# Substitutions in an antibody Fv against an EthD domain-containing protein

The target is an EthD domain-containing protein: MGTITTTALYPRTEGKKFDIDYYIGRHLPLAEKIWGPLGMKDWSVVAFKDDKAGNKPLYRYKVVSRWTSIDAIKKATTTAEGKAVLDDAVNYTDEVPIVLVGEENWSKSVDLARD

The starting Fv, with each chain numbered sequentially: VH: DVQLQESGPSLVKPSQTLSLTCSVTGDIKSFFWISWIRKFPGNRLEYMGYVSNSGRPHYNPSLKSRISITRDTSKNQYYLDLNSVTTEDTATYYCANDNFEYWGQGTLVTVSA VL: DIVLTQSPATLSVTPGNSVSLSCRASQSVVNLLHWYQQKSHESPRLLIKYANELDSGIPSRFSGSGSGTDFTLSINSVETEDFGMYFCQQLFAYPDTFGGGTKLEIK

A model of the two together, with the target as the first chain:
Amino acid sequence: MGTITTTALYPRTEGKKFDIDYYIGRHLPLAEKIWGPLGMKDWSVVAFKDDKAGNKPLYRYKVVSRWTSIDAIKKATTTAEGKAVLDDAVNYTDEVPIVLVGEENWSKSVDLARD
Amino acid sequence: DVQLQESGPSLVKPSQTLSLTCSVTGDIKSFFWISWIRKFPGNRLEYMGYVSNSGRPHYNPSLKSRISITRDTSKNQYYLDLNSVTTEDTATYYCANDNFEYWGQGTLVTVSA
Amino acid sequence: DIVLTQSPATLSVTPGNSVSLSCRASQSVVNLLHWYQQKSHESPRLLIKYANELDSGIPSRFSGSGSGTDFTLSINSVETEDFGMYFCQQLFAYPDTFGGGTKLEIK
Repeated sequence: MGTITTTALYPRTEGKKFDIDYYIGRHLPLAEKIWGPLGMKDWSVVAFKDDKAGNKPLYRYKVVSRWTSIDAIKKATTTAEGKAVLDDAVNYTDEVPIVLVGEENWSKSVDLARD
Repeated sequence: DVQLQESGPSLVKPSQTLSLTCSVTGDIKSFFWISWIRKFPGNRLEYMGYVSNSGRPHYNPSLKSRISITRDTSKNQYYLDLNSVTTEDTATYYCANDNFEYWGQGTLVTVSA
Repeated sequence: DIVLTQSPATLSVTPGNSVSLSCRASQSVVNLLHWYQQKSHESPRLLIKYANELDSGIPSRFSGSGSGTDFTLSINSVETEDFGMYFCQQLFAYPDTFGGGTKLEIK
């Protein structure tokens, strides 16, 4: 019953790069047009900040997408049409992301307006 | 609304470097980069490349050894350098934003001895 | 690189009639194809995004259709300001490539 998600974590590896401008401006529009009809409902990108001591995070970004089903993810990543989104990665990064598939079974919004 | 304008010399000699500037005004926060595109005599269009905000270049492989695209964020200007030009580089040169909604008016560069 | 072939090279039409312009890709570009108009001494003007999405401010007589390898730009009831060059562009695979263009001229 919970929402199906994918989470991609892009490591911060010495000597490797990530072009966030290409990712947001070209890659994600490509993903919307190809993976949207195949079941991707939305996406979000988190840029990680340094810790309080100024240390760099182990990951540069995480990208979370919500999907209609696990089968939709399989179709999107295995068909020739859907795989084109994965093939575009050479244009924005030489990092290999960690990709996790999950189910959001517990969530709540907390209203803090009384403060 | 974004306004783009190309500027630079209209005549360049063979073997020299073609250098152009794209000046950007208006809502400069509405796009991620500026691309360079050229149109040859006979109406063939060629995407040349762009440079990202991090300074990473993205060039058409056909031009890789000869092209350099840079920017000056304090001036909102983007620069195209094309080295070792020949008469085959004669074209109208355009800059455009990342989604191609806005184009400069174009500048004709003739490469001639 | 993906080759885009536009046909016909030239199309003569009397104002008021309707026309269709073809763009064929050497491999599937899904729906990642844009259409542009370019008049003499002007820069390209984006008309259609992603095969069939009309760009803001473009007259509704323009429309696009197709997917995969075969795409069509249609102009219903051509007006005199519509004469000029029309180009398709694929955004599926970097670097972007353009078609050779179709010249729309008065009959």

All structures and effects on binding described here are computational predictions, not measurements.

## Light leucine 91 to glycine

Light Leu91, which makes a backbone hydrogen bond to target Arg26, becomes glycine. Of the incumbent (the best design so far) and this mutant, the better predicted binder is the incumbent. The mutant cannot be placed reliably on the target; glycine may leave the loop too flexible.

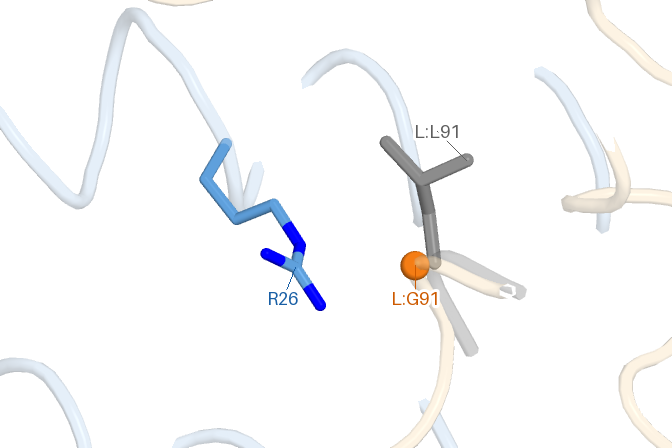
Light leucine 91 (gray) to glycine (orange), laid onto the earlier design's pose, with target Arg26 (blue). Dashes in these pictures mark polar contacts in a single prediction; only those that persist from model to model count as bonds in the text.

## Light tyrosine 50 to arginine and phenylalanine 92 to isoleucine

Arginine replaces light Tyr50, which rests against target Lys33, and isoleucine replaces light Phe92, which contacts target Ile34 and Ala84. Calculations indicate that the pair disfavors complex formation. No dependable binding geometry emerges. Charge repulsion from Lys33 or lost hydrophobic surface could be responsible.

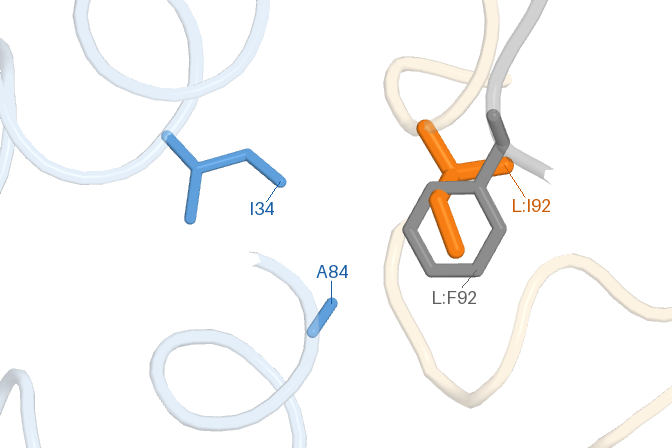
Light phenylalanine 92 to isoleucine, with target Ile34 and Ala84.

## Heavy arginine 56 to phenylalanine

Heavy Arg56, lying against target Asp19, becomes phenylalanine. The mutant's affinity is estimated to be higher than the incumbent's, and the substitution is kept. Phe56 contacts target Lys17, Phe18 and Asp19, while heavy His58 takes over from heavy Tyr50 against target Tyr22. The ring probably covers this target loop better and removes a positive charge near Lys17.

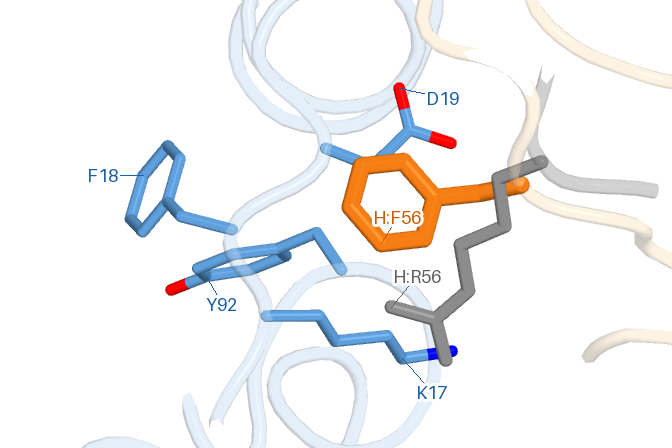
Heavy arginine 56 to phenylalanine, with target Lys17, Phe18, Asp19 and Tyr92.

## Heavy asparagine 53 to lysine and light tyrosine 94 to leucine

Heavy Asn53, with a backbone hydrogen bond to target Asp21, becomes lysine; light Tyr94, which grazes target Arg26 and Asn91, becomes leucine. Predicted binding is improved, and both are carried forward. Lys53 keeps the bond, and Leu94 settles against target Tyr22, Arg26 and Asn91. Leucine may fit more snugly and lysine may complement the acidic Asp21, but their contributions cannot be separated.

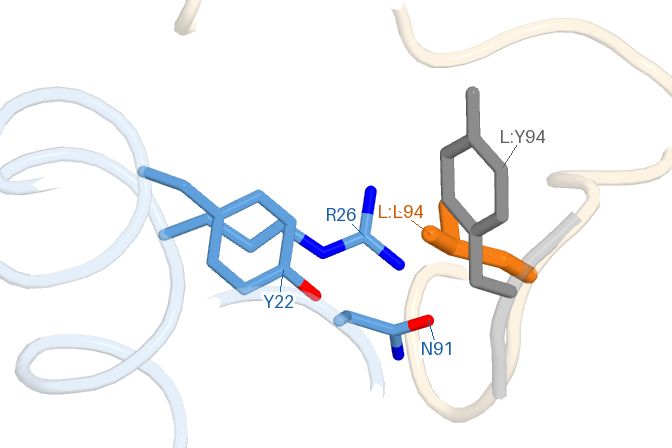
Light tyrosine 94 to leucine, with target Tyr22, Arg26 and Asn91.

## Light asparagine 31 to tryptophan

Light Asn31, in marginal contact with target Lys33, becomes tryptophan. Relative to the incumbent, this mutant is expected to bind far worse. Trp31 reaches target Lys33 and Ile34, but light Leu32 and Phe92 both lose Ile34. The bulky indole seems to displace better hydrophobic packing.

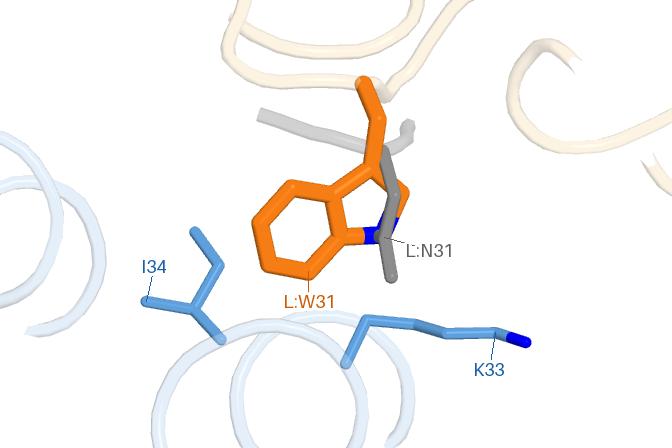
Light asparagine 31 to tryptophan, with target Lys33 and Ile34.

## Heavy lysine 53 to leucine

Leucine replaces heavy Lys53, which has a backbone hydrogen bond to target Asp21. Of the two designs, the incumbent is the better predicted binder. The bond survives, so the contacts do not explain the difference. A polar side chain may simply suit this acidic neighborhood better.

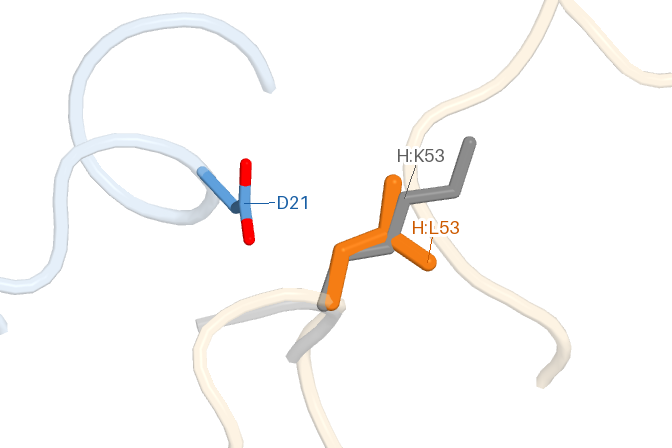
Heavy lysine 53 to leucine, with target Asp21.

## Heavy phenylalanine 32 to tyrosine

Heavy Phe32, which covers target Asp21, Ile24 and Gly25, becomes tyrosine. Calculations indicate that this is roughly neutral toward complex formation, and the incumbent stays. Tyr32 touches the same helical patch, suggesting that the ring does the work and the hydroxyl adds little.

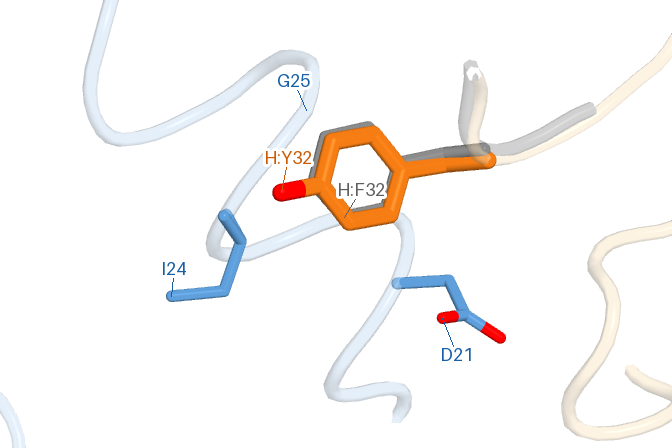
Heavy phenylalanine 32 to tyrosine, with target Asp21, Ile24 and Gly25.

## Light tyrosine 50 to aspartate

Light Tyr50, resting against target Lys33, becomes aspartate. The mutant's estimated affinity is lower than the incumbent's. Asp50 forms a salt bridge with Lys33, but light Glu53 loses its own. Light Leu32 also loses target Leu30, and heavy Trp33 loses target Asp21. The new charge apparently trades one salt bridge for another at the expense of packing.

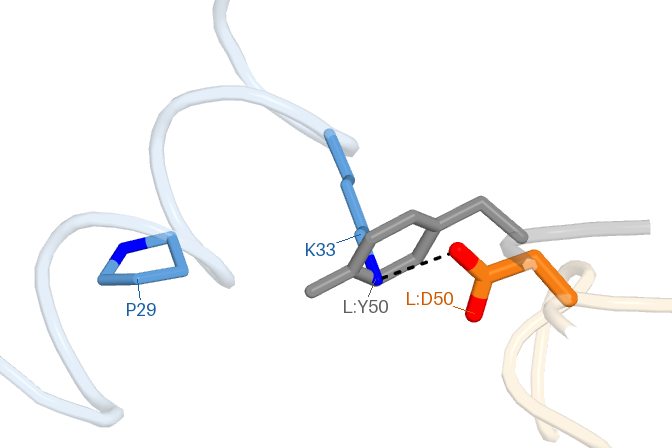
Light tyrosine 50 to aspartate, with target Pro29 and Lys33.

## Light glutamate 53 to tyrosine and leucine 91 to histidine

Light Glu53, salt-bridged to target Lys33, becomes tyrosine; light Leu91, with its backbone hydrogen bond to target Arg26, becomes histidine. Modelled binding is impaired. His91 lies against Arg26 and hydrogen-bonds to it, but Tyr53 only brushes Lys33, and light Leu32 loses target Ile34. The missing salt bridge is a plausible cause, though either substitution could contribute.

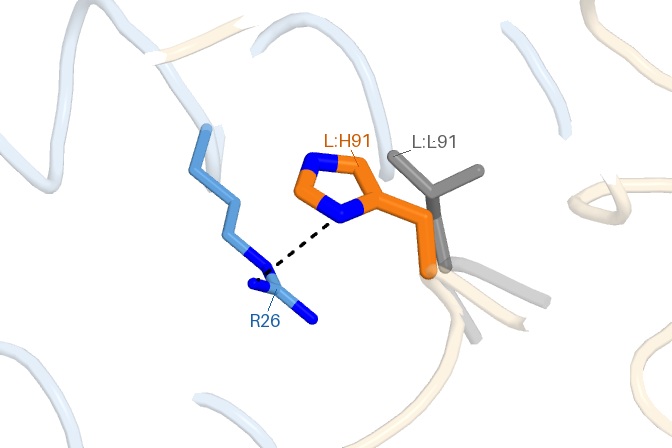
Light leucine 91 to histidine, with target Arg26.

## Heavy tryptophan 33 to tyrosine

Heavy Trp33, which spans target Asp21, Tyr22, Gly25 and Arg26, becomes tyrosine. Relative to the incumbent, the mutant is predicted to bind better, and it takes over.

Tyr33 keeps only Arg26, and heavy Tyr50 regains target Tyr22. Heavy Ser52 loses its packing against target Asp21, heavy Lys53 its bond to that residue, and heavy Phe56 its contact with target Phe18. The smaller ring may let its neighbors settle more comfortably, but the contacts alone do not explain the gain.

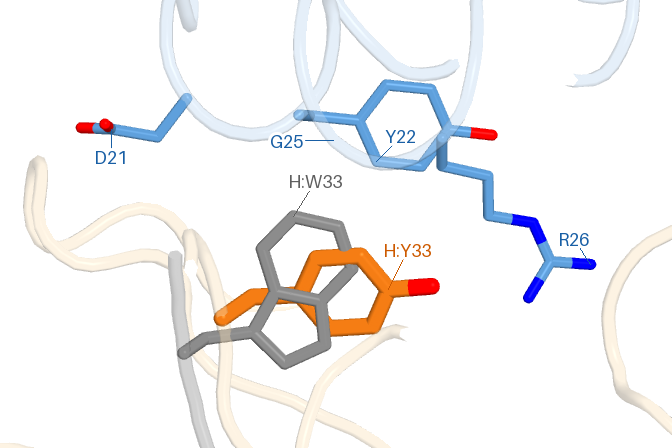
Heavy tryptophan 33 to tyrosine, with target Asp21, Tyr22, Gly25 and Arg26.

## Heavy serine 54 to arginine

Heavy Ser54, which holds target Asp21 through backbone and side-chain hydrogen bonds, becomes arginine. Calculations indicate that this disfavors complex formation. Arg54 keeps the backbone bond and lies against target Ile20 and Asp21, while heavy Ser52 and Lys53 regain Asp21. These additions apparently cannot replace a small, well-placed hydroxyl.

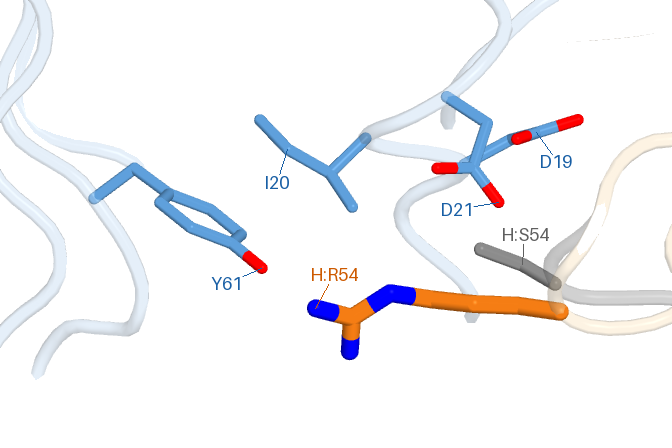
Heavy serine 54 to arginine, with target Asp19, Ile20, Asp21 and Tyr61.

## Heavy serine 54 to arginine and light valine 30 to isoleucine

Arginine again replaces heavy Ser54, the partner of target Asp21, while isoleucine replaces light Val30, which touches target Ile34 and Glu81. Affinity is estimated to be far below the incumbent's.

Arg54 now forms a salt bridge with Asp21, and heavy Ser52 switches its hydrogen bond from target Asp19 to Asp21. Ile30 keeps valine's contacts, but light Phe92 loses Ile34. Since arginine alone costs less, the extra methyl group may add crowding around Ile34 in this combination.

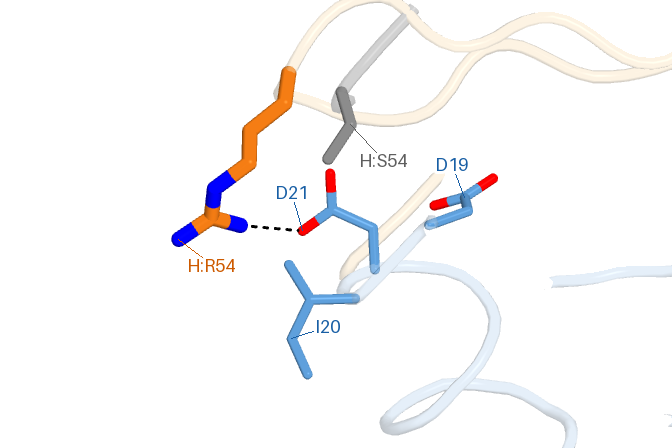
Heavy serine 54 to arginine, with target Asp19, Ile20 and Asp21.

## Heavy phenylalanine 32 to tyrosine, beside Tyr33

Heavy Phe32, still against target Asp21, Ile24 and Gly25, becomes tyrosine, this time next to heavy Tyr33. Neither mutant nor incumbent is clearly the better predicted binder, so phenylalanine stays. The contacts are again preserved, suggesting that either ring serves.

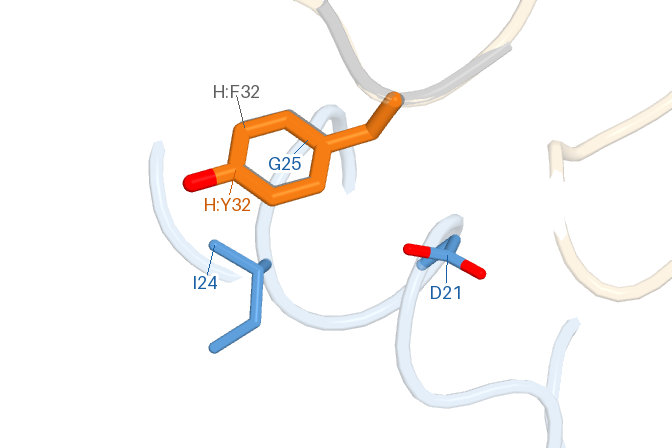
Heavy phenylalanine 32 to tyrosine, with target Asp21, Ile24 and Gly25.

## Light leucine 91 to asparagine

Light Leu91, with its backbone hydrogen bond to target Arg26, becomes asparagine. Computed binding is essentially unchanged, and leucine is retained. Asn91 keeps the bond, and heavy Phe56 regains target Phe18. Given the glycine result, a side chain of about leucine's size may support the loop whatever its polarity.

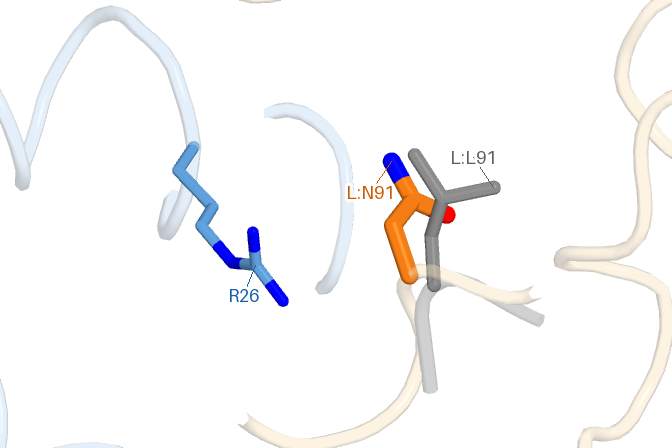
Light leucine 91 to asparagine, with target Arg26.

## Heavy phenylalanine 56 to leucine

Heavy Phe56, lying across target Lys17 and Asp19, becomes leucine. Relative to the incumbent, the mutant is expected to bind worse. Leu56 touches the same residues, so lost partners are not the explanation. A broad, flat ring may match this loop better than either leucine or arginine.

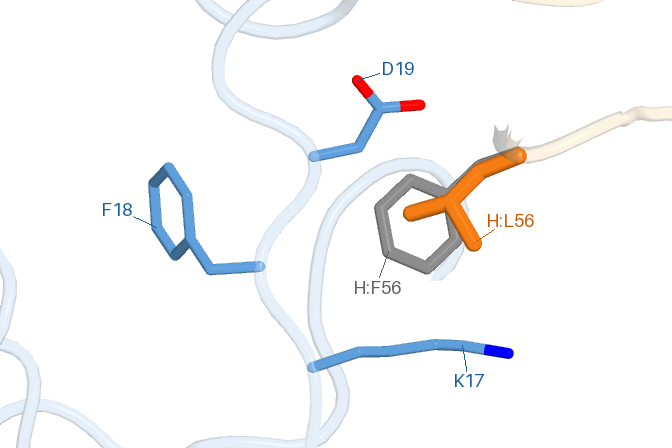
Heavy phenylalanine 56 to leucine, with target Lys17, Phe18 and Asp19.

## Heavy serine 54 to arginine and light leucine 91 to asparagine

Heavy Ser54, hydrogen-bonded to target Asp21, becomes arginine, and light Leu91, hydrogen-bonded to target Arg26, becomes asparagine. Calculations indicate that the pair disfavors complex formation. Both backbone bonds persist, and Arg54 contacts target Ile20 and forms a salt bridge with Asp21, but heavy Ser52 loses its bond to target Asp19. The single mutants point to arginine as the likely liability.

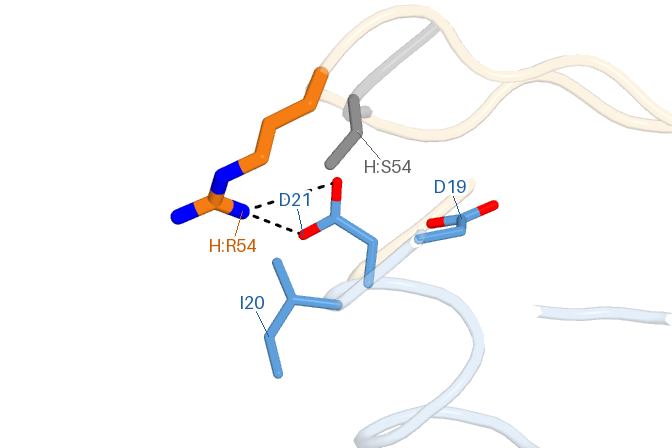
Heavy serine 54 to arginine, with target Asp19, Ile20 and Asp21.

## The resulting design

The best design overall is: VH: DVQLQESGPSLVKPSQTLSLTCSVTGDIKSFFYISWIRKFPGNRLEYMGYVSKSGFPHYNPSLKSRISITRDTSKNQYYLDLNSVTTEDTATYYCANDNFEYWGQGTLVTVSA VL: DIVLTQSPATLSVTPGNSVSLSCRASQSVVNLLHWYQQKSHESPRLLIKYANELDSGIPSRFSGSGSGTDFTLSINSVETEDFGMYFCQQLFALPDTFGGGTKLEIK

It carries heavy tryptophan 33 to tyrosine, asparagine 53 to lysine and arginine 56 to phenylalanine, together with light tyrosine 94 to leucine. It is predicted to bind far better than the starting Fv, and its interface is modelled with confidence.

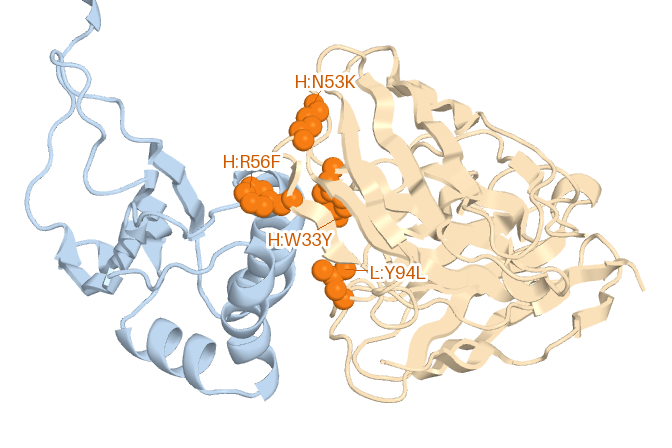
The whole final complex, with the target pale blue, the binder pale orange and the side chains that differ from the start as orange spheres.

## What this target wants from a binder

On the heavy chain, the predictions favor aromatic rings for packing: phenylalanine at 56 against target Lys17 and Asp19, tyrosine rather than tryptophan at 33 against target Arg26, and phenylalanine or tyrosine at 32 over target Asp21, Ile24 and Gly25. Heavy Ser52 and Ser54 supply hydrogen bonds to target Asp19 and Asp21, respectively, and lysine is preferred to leucine between them.

On the light chain, they favor keeping Val30, Leu32 and Phe92 around target Ile34, and Tyr50 with Glu53 at target Lys33. Target Arg26 is met by a medium-sized residue at light 91, a salt bridge from light Asp96, which is never varied, and light Leu94, which is assessed only alongside heavy Lys53.

The predictions argue against added bulk near target Ile34, glycine at light 91, aspartate at light 50, arginine at heavy 54 and leucine at heavy 56. In these models, a new salt bridge does not repay the packing or hydrogen bonds it displaces.